# Designing a minibinder against the TNT 1-94 Pol polyprotein

The binder covers a mostly helical surface on its target, where lysines and arginines surround leucines and a tryptophan. The target sequence comes from the retrovirus-related Pol polyprotein of transposon TNT 1-94, found in flowering plants.

Target: MEKSHLEMEKFDSRKDFKLWKIKIRDVLIQKGLHKALLGKEKKLKSMEDDEWDEQDEKAVSTIHLCLADEVIFNVKEEKIAASLWTKLKRFYQTKSLNEGRHQSVGYIP

Starting binder, 77 residues: PPPPETEGERALRRQQRHEDFMVRVLARLLPGYSEAVREAATQAVLLDYAFSDEVGELPEAVVERMARRALRRWRAR

The two are predicted to dock like this:
């Protein structure tokens, strides 16, 4: 039995993205949609293009349903699961990366 | 001036370039395996990267370690 009503709390900017990432991975695996995040260029050779496109649409829909409205607004222009995913990581995981510029050799005051 | 690519589009292109590199590394590491095994292992490594906290390009040694982990999982199936 699938957990459609308990898929997860919606992600908003006040929550821990890394924790949410674990949960959404599990949701996508349970639905058989997680490979859509690789993008069509990495589709298994045995999968037909139409089959992959349908998987992709379902993955995008599933991710949207796990996002608060404010987050959807920020990523709604992304049409495929791969670009949606990388933008979510960019917006919500990469805040640490902006601080991380200071960690590498780019610490020129 | 024309509007720049979105941050999401830039990140996606970077990810795609790095995934192509990872595929080339995996191709060198898996020559003794069937095409099905190589494809499955490649998929597993790319998914691990997509869900990881890693950003930017991974060193070849890291990709190799991920590949060996994926092969153990596939073999244990």
């Amino acid at each position: 039995m699938e957990k459609s009503h308990l898929e997860m709390e919606k992600f908003d900017s006040r929550k821990d993205f890394k924790l949410w990432k674990i949960k959404i991975r599990d949701v996508l695996i349970q639905k058989g949609l997680h490979k859509a995040l690789l993008g069509k260029e990495k589709k298994l050779k045995s999968m037909e293009d139409d089959e992959w496109d349908e998987q992709d649409e379902k993955a995008v829909s599933t991710i949207h349903l796990c996002l608060a409205d404010e987050v959807i607004f920020n990523v709604k222009e992304e049409k495929i699961a791969a670009s949606l995913w990388t933008k979510l990581k960019r917006f919500y995981q990469t805040k640490s990366l902006n601080e991380g510029r200071h960690q590498s050799v780019g610490y020129i005051p | 001036p024309p509007p720049p690519e979105t941050e999401g589009e830039r990140a996606l292109r970077r990810q795609q370039r790095h995934e192509d590199f990872m595929v080339r590394v995996l191709a060198r590491l898996l020559p003794g395996y069937s095409e099905a095994v190589r494809e499955a292992a490649t998929q597993a490594v790319l998914l691990d990267y997509a869900f990881s906290d890693e950003v930017g390009e991974l060193p070849e040694a890291v990709v190799e370690r991920m590949a060996r982990r994926a092969l153990r999982r596939w073999r244990a199936r």

All structures and outcomes here are computed predictions about the interface, not measurements. Each round alters the best design so far, called the reference. Changes are always made in the binder, and target residues are identified as such.

## Helices 1 and 2

Round 1 makes E19V+E39K+F51R+E54V. Binder F51 lies against target R25, H34, L37 and W85, E39 holds target L44 and K45, and E19 and E54 only graze the surface. The variant is predicted to bind far worse and is dropped. It has no reliable pose, plausibly because a charge replaces a well-packed ring, though any of the changes could contribute.

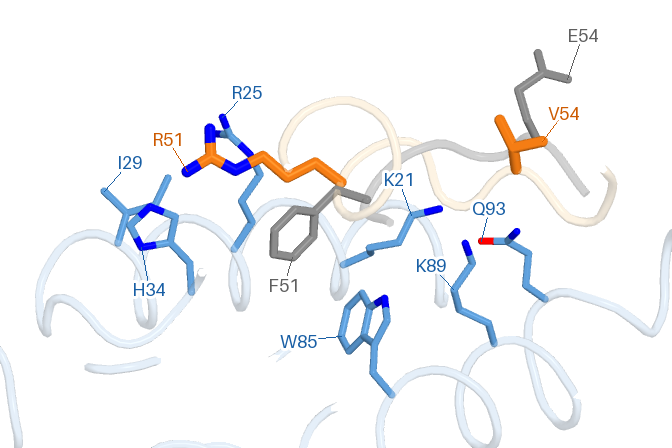
F51R+E54V overlaid on the earlier pose near target R25, H34, W85 and K89, with old side chains gray, new ones orange and target residues blue. In every panel, a dashed line is a polar contact in that particular model; the discussion ignores those that don't recur across predictions.

Round 2 tries E7S+A11V+E39Q+Q43K. Binder E7 rests on target R90, A11 brushes target T86 and R90, and E39 and Q43 hydrogen-bond to the backbone of target K45 and K42, respectively. Predicted binding is weaker, so the reference stays. V11 packs more closely, but S7 hardly reaches the target and both hydrogen bonds disappear, which may outweigh that gain.

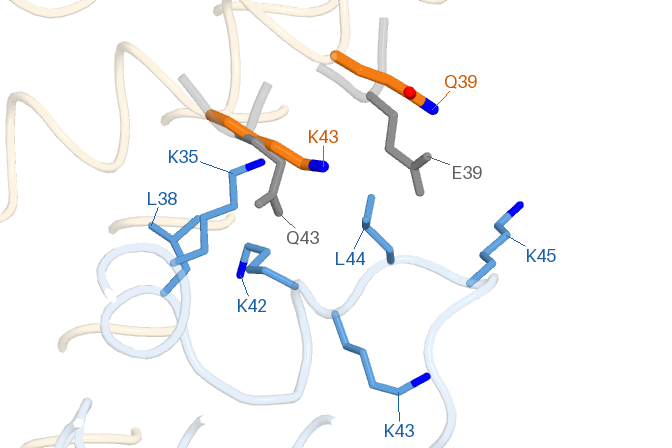
E39Q+Q43K beside target L38, K42, L44 and K45.

Round 3 makes R14K, where the binder's arginine sits near another positive charge, target R90. The change is predicted to be beneficial and is kept. K14 has no lasting contact, and binder A11 settles against target T86. Reduced repulsion is a likely explanation.

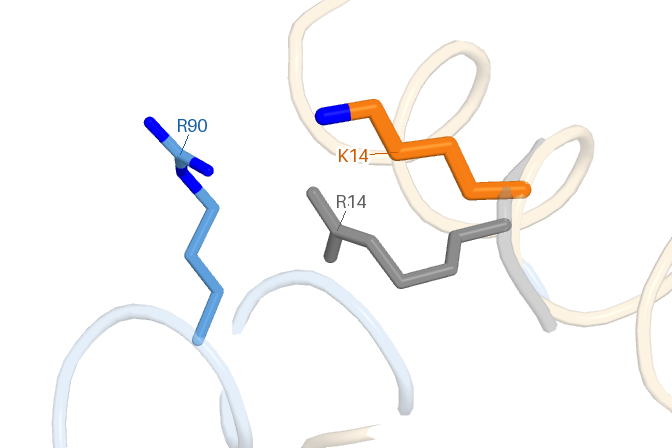
R14K near target R90.

Round 4 combines E19A+D48E+V55E+E60R. In this reference, binder E19 forms a salt bridge with target K42 and V55 leans on target Q93 and K95, while D48 and E60 have no steady partner. The variant is expected to be a stronger binder and becomes the reference. A19 gives up the bridge, but binder Q16 gains hydrogen bonds to target K42 and the L38 backbone, and E55 bonds to target T94. No single change can be credited.

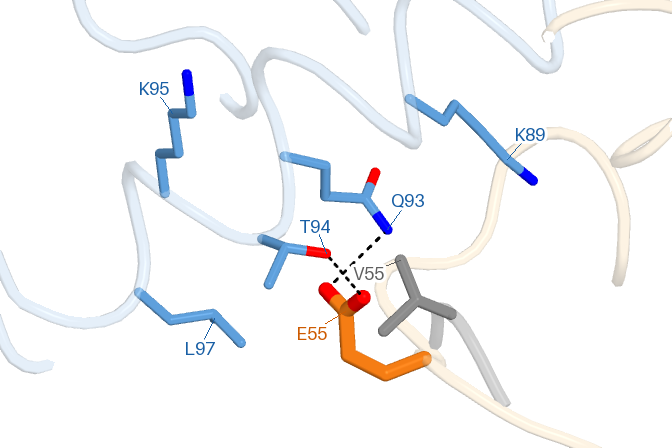
V55E among target Q93, T94, K95 and L97.

## The end of helix 2 and its surroundings

Round 5 tests D53R, in the loop after helix 2. The aspartate touches target K18 and forms a salt bridge with target K21. Predicted binding is far weaker, and D53 stays. The arginine loses the bridge and sits near K18, apparently trading attraction for repulsion.

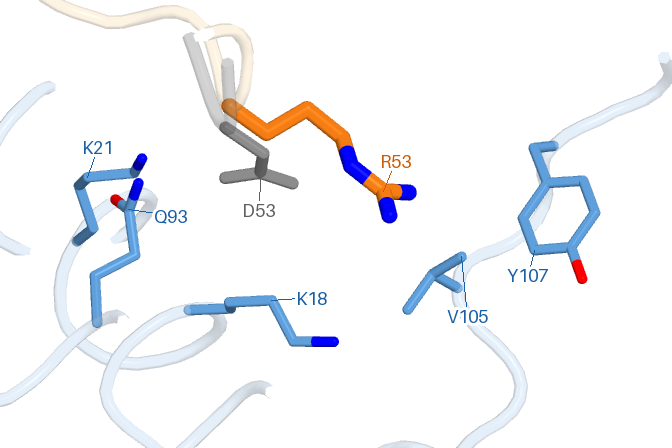
D53R facing target K18 and K21.

Round 6 makes P31R+A50V. Binder P31 has no regular contact, while the backbone of A50 hydrogen-bonds to target W85 and K89. The pair is predicted to bind better and is carried forward. V50 keeps those bonds and reaches target L37, and binder Q15 gains a bond to target K89. Added hydrophobic packing is the likelier cause, since R31 stays off the target, but the changes are not separated.

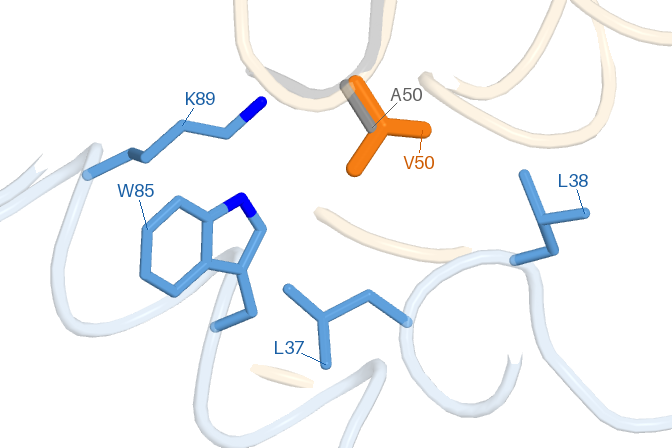
A50V beside target L37, W85 and K89.

Round 7 pairs L12Q+F51R. Binder L12 covers target A82, S83 and T86, and F51 occupies its site by target L37 and W85. The variant is far inferior by the score and is discarded. Again no dependable pose emerges. F51R is shared with round 1, suggesting that this partly hydrophobic site, bordered by target R25, disfavors a positive charge.

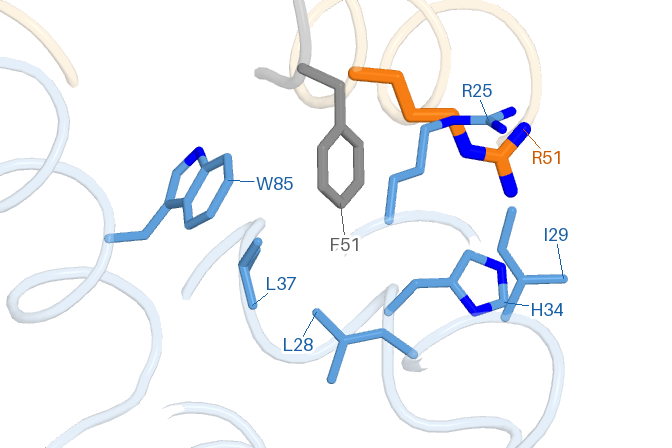
F51R overlaid on the earlier pose near target R25, H34, L37 and W85.

## Helix 1 and the loops

Round 8 makes A11L+L12N, where both old residues touch target T86 and L12 also meets target A82 and S83. The pair is predicted to be neutral, leaving the reference in place. L11 extends to target R90, while N12 retains only A82, so a gain may offset a loss.

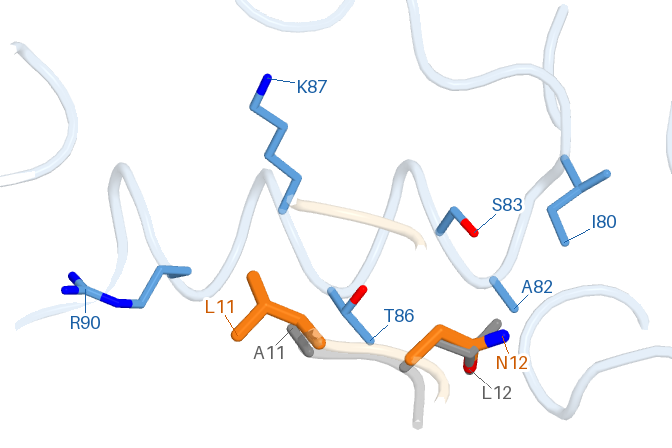
A11L+L12N near target A82, S83, T86 and R90.

Round 9 tries S52A at a serine whose backbone hydrogen-bonds to target K21. Predicted binding is about the same, and S52 remains. Alanine keeps that bond and adds a backbone bond to target Q93, so the hydroxyl seems dispensable.

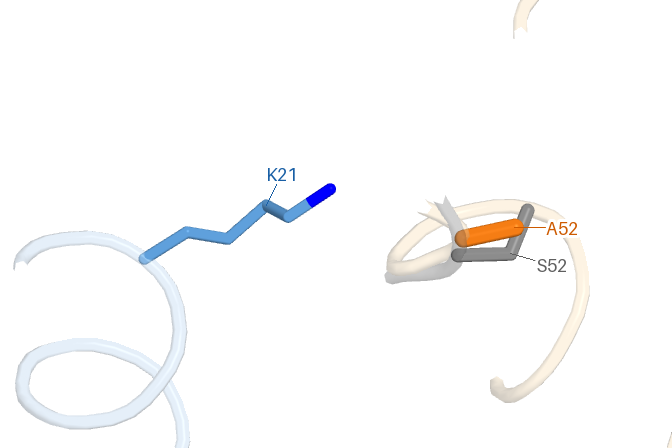
S52A next to target K21.

Round 10 makes L12R+A19I. Binder L12 sits on target A82, S83 and T86, and A19 skims target K42. This variant is expected to be a weaker binder and is set aside. R12 forms a salt bridge with target E41 and reaches target I80 but leaves T86, while I19 still only skims K42. Binder Q15 and Q16 lose their hydrogen bonds, so the new bridge may not repay the wider disturbance.

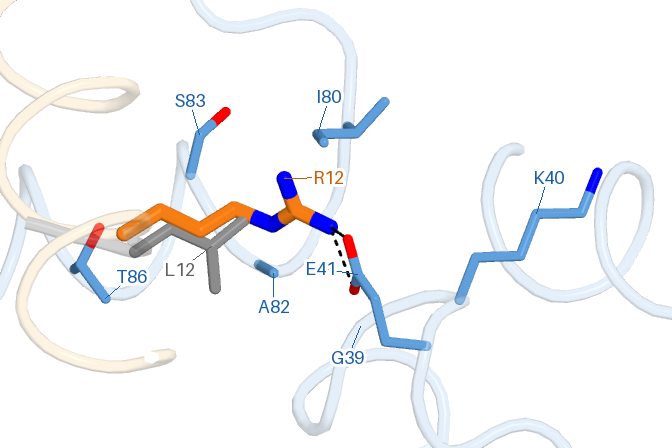
L12R among target E41, I80, A82 and T86.

Round 11 tests A11I, enlarging the residue that rests on target T86. The variant is equivalent by the score and is not adopted. I11 also reaches target R90, but binder R10 comes near that like charge and binder E7 and Q15 each lose a contact, perhaps cancelling the gain.

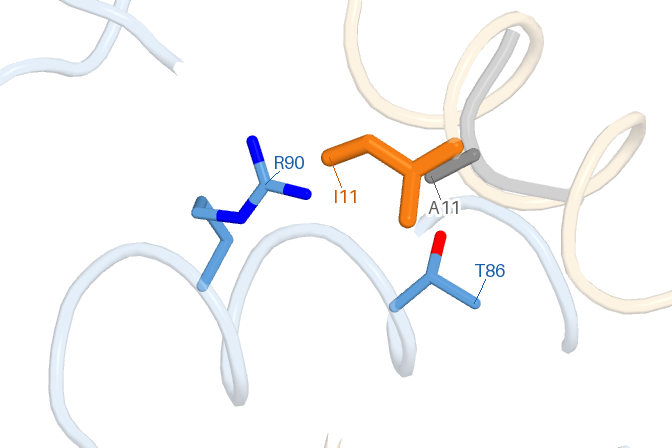
A11I against target T86 and R90.

Round 12 makes T6V just ahead of helix 1. The threonine lies against target E77 and E78 and hydrogen-bonds to E78. The change is predicted to be deleterious, so T6 stays. Valine hardly meets either glutamate, although binder E7 gains a salt bridge with target R90. Because valine resembles threonine in shape, the missing hydroxyl is the likely cause.

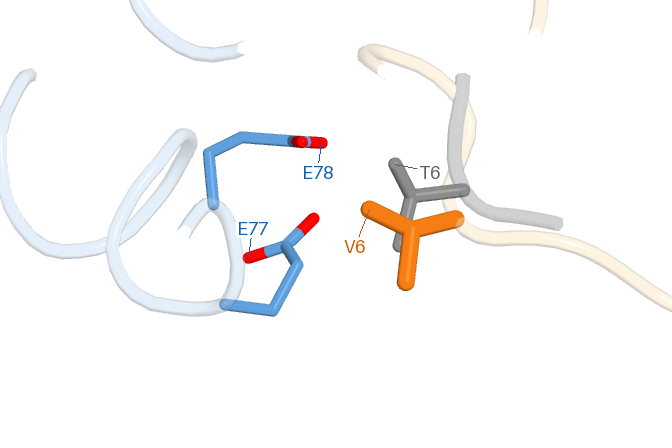
T6V beside target E77 and E78.

Round 13 combines L12R+L46K. Binder L12 contacts target A82, S83 and T86, and L46 lies along target K42. The pair is predicted to bind far worse and is dropped. R12 again bridges to target E41 but otherwise keeps only A82, and K46 places a positive charge beside K42. That repulsion may explain why the loss exceeds that of round 10.

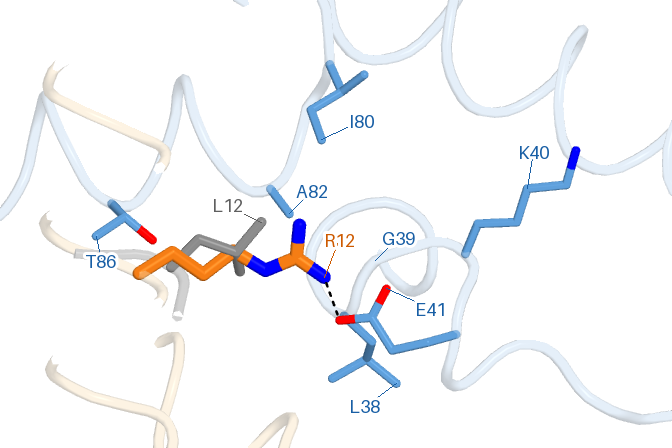
L12R near target E41, A82 and T86.

## Across both helices

Round 14 makes Q16H+Q43I+V50M+F51W. Both glutamines hydrogen-bond to target K42, while binder V50 and F51 share target L37 and W85. Predicted binding is much weaker, and the reference holds. No trustworthy pose is found. Crowding by two larger neighbors is possible, as is the loss of polar bonds, but neither is isolated.

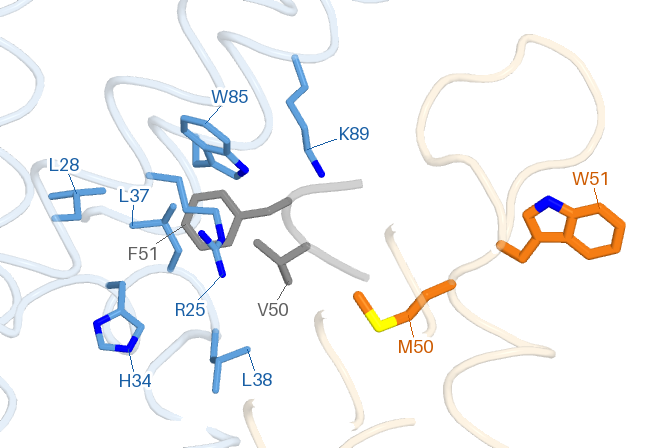
V50M+F51W overlaid on the earlier pose near target H34, L37 and W85.

Round 15 tries E55M, replacing the glutamate that hydrogen-bonds to target T94. The change is predicted to be neutral, and E55 is retained. Methionine lies across target K89, Q93 and T94, so packing can apparently substitute for the bond.

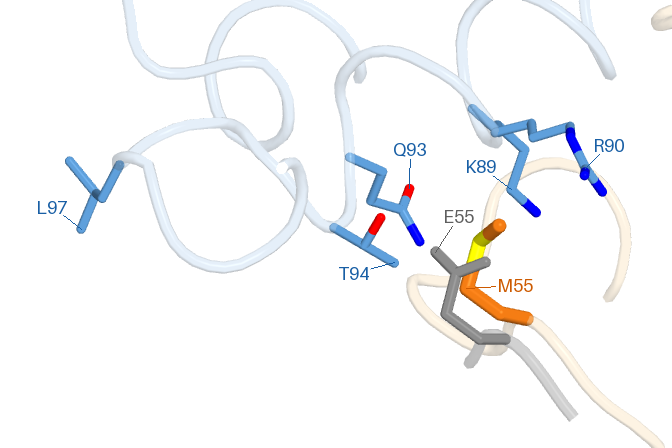
E55M against target K89, Q93 and T94.

Round 16 makes T6D+E48D+E55D+M66K. Binder T6 bonds to target E78 and E55 to target T94, while E48 and M66 lack steady partners. The variant is inferior by the score and is not kept. None of the new residues holds a contact, and binder G8 and L12 let go of target T86. D6 is probably repelled by the target's glutamates, and D55 may be too short to reach.

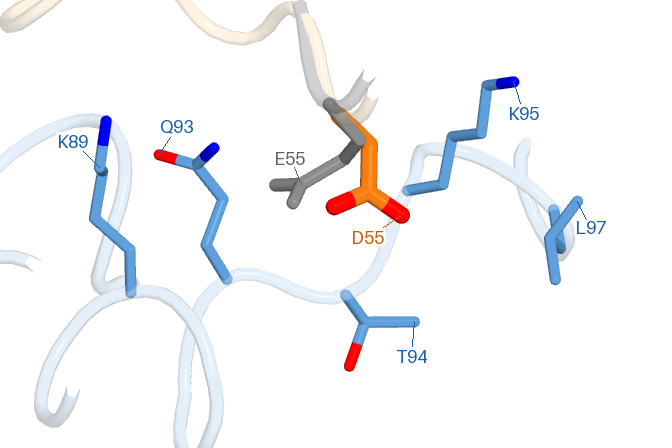
E55D near target Q93, T94 and K95.

Round 17 pairs G8E+L12F. The glycine's backbone hydrogen-bonds to target E78 and T86, and the leucine covers target A82, S83 and T86. The pair is predicted to bind worse, leaving the reference unchanged. E8 meets target K87 but loses both bonds, F12 exchanges T86 for target I80, and binder T6 detaches. Added bulk may push this end of the helix away.

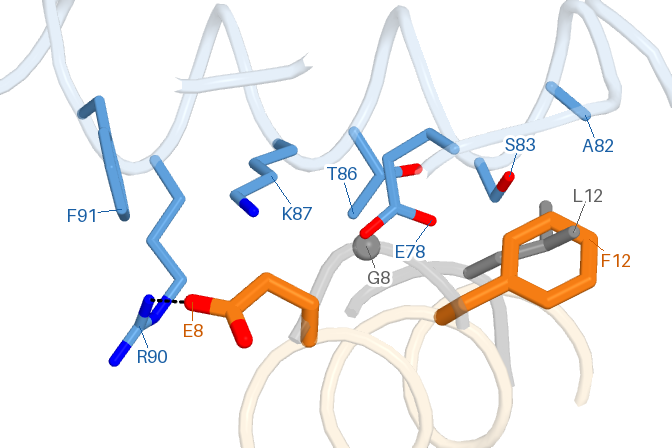
G8E+L12F near target E78, A82, T86 and K87.

Round 18 tests Q16M at the glutamine bonded to target K42 and the L38 backbone. Predicted binding is essentially unchanged, and Q16 stays. Methionine simply rests against K42, suggesting that these hydrogen bonds are replaceable.

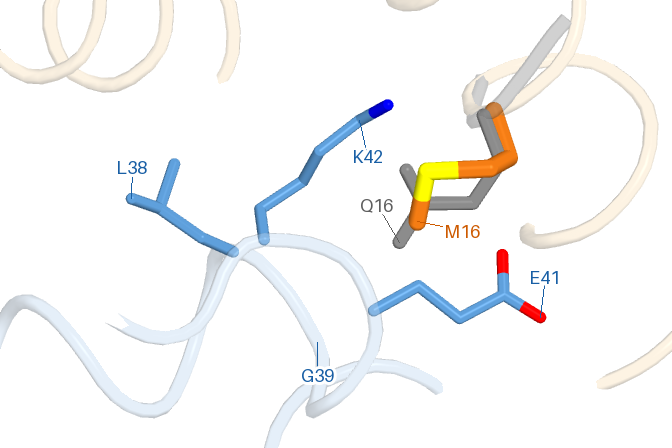
Q16M beside target L38 and K42.

## The whole interface

The best design emerges from round 6 and carries R14K+E19A+P31R+D48E+A50V+V55E+E60R. It is predicted to bind far better than the start, with a confidently modelled interface.

Final binder: PPPPETEGERALRKQQRHADFMVRVLARLLRGYSEAVREAATQAVLLEYVFSDEEGELPRAVVERMARRALRRWRAR

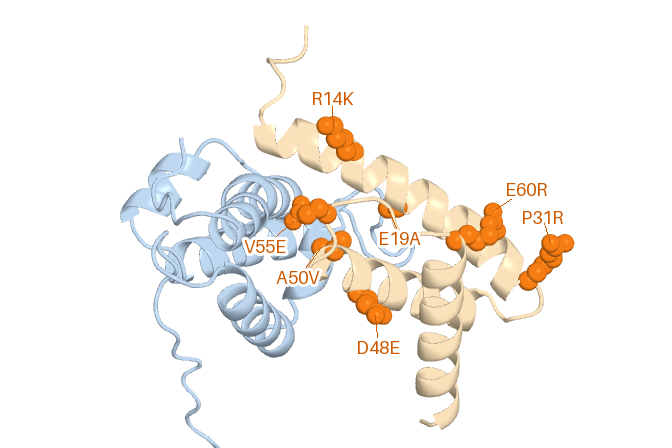
The final complex, with the target pale blue, the binder pale orange and side chains that differ from the start as orange spheres.

The predictions favor a hydrophobic center, with binder L47, V50 and F51 covering target H34, L37, L38 and W85. Phenylalanine is the safest choice at 51, although its replacements only appear alongside other changes.

Around this center, they favor an acid at binder 53 for target K21 and a hydroxyl at 6 for target E78. Glycine at 8 and leucine at 12 appear to suit the close approach to target T86, and lysine is preferred over arginine at 14. Binder D20, E39, Q43 and L46 line the target loop bearing K42 and L44 and are best retained. Binder positions 11, 16, 52 and 55 tolerate some substitutions without predicted gain.

The main things to avoid are positive charges at binder 53 and probably at 12, 46 and 51, loss of the hydroxyl at 6, and bulk at 8 and 12 together.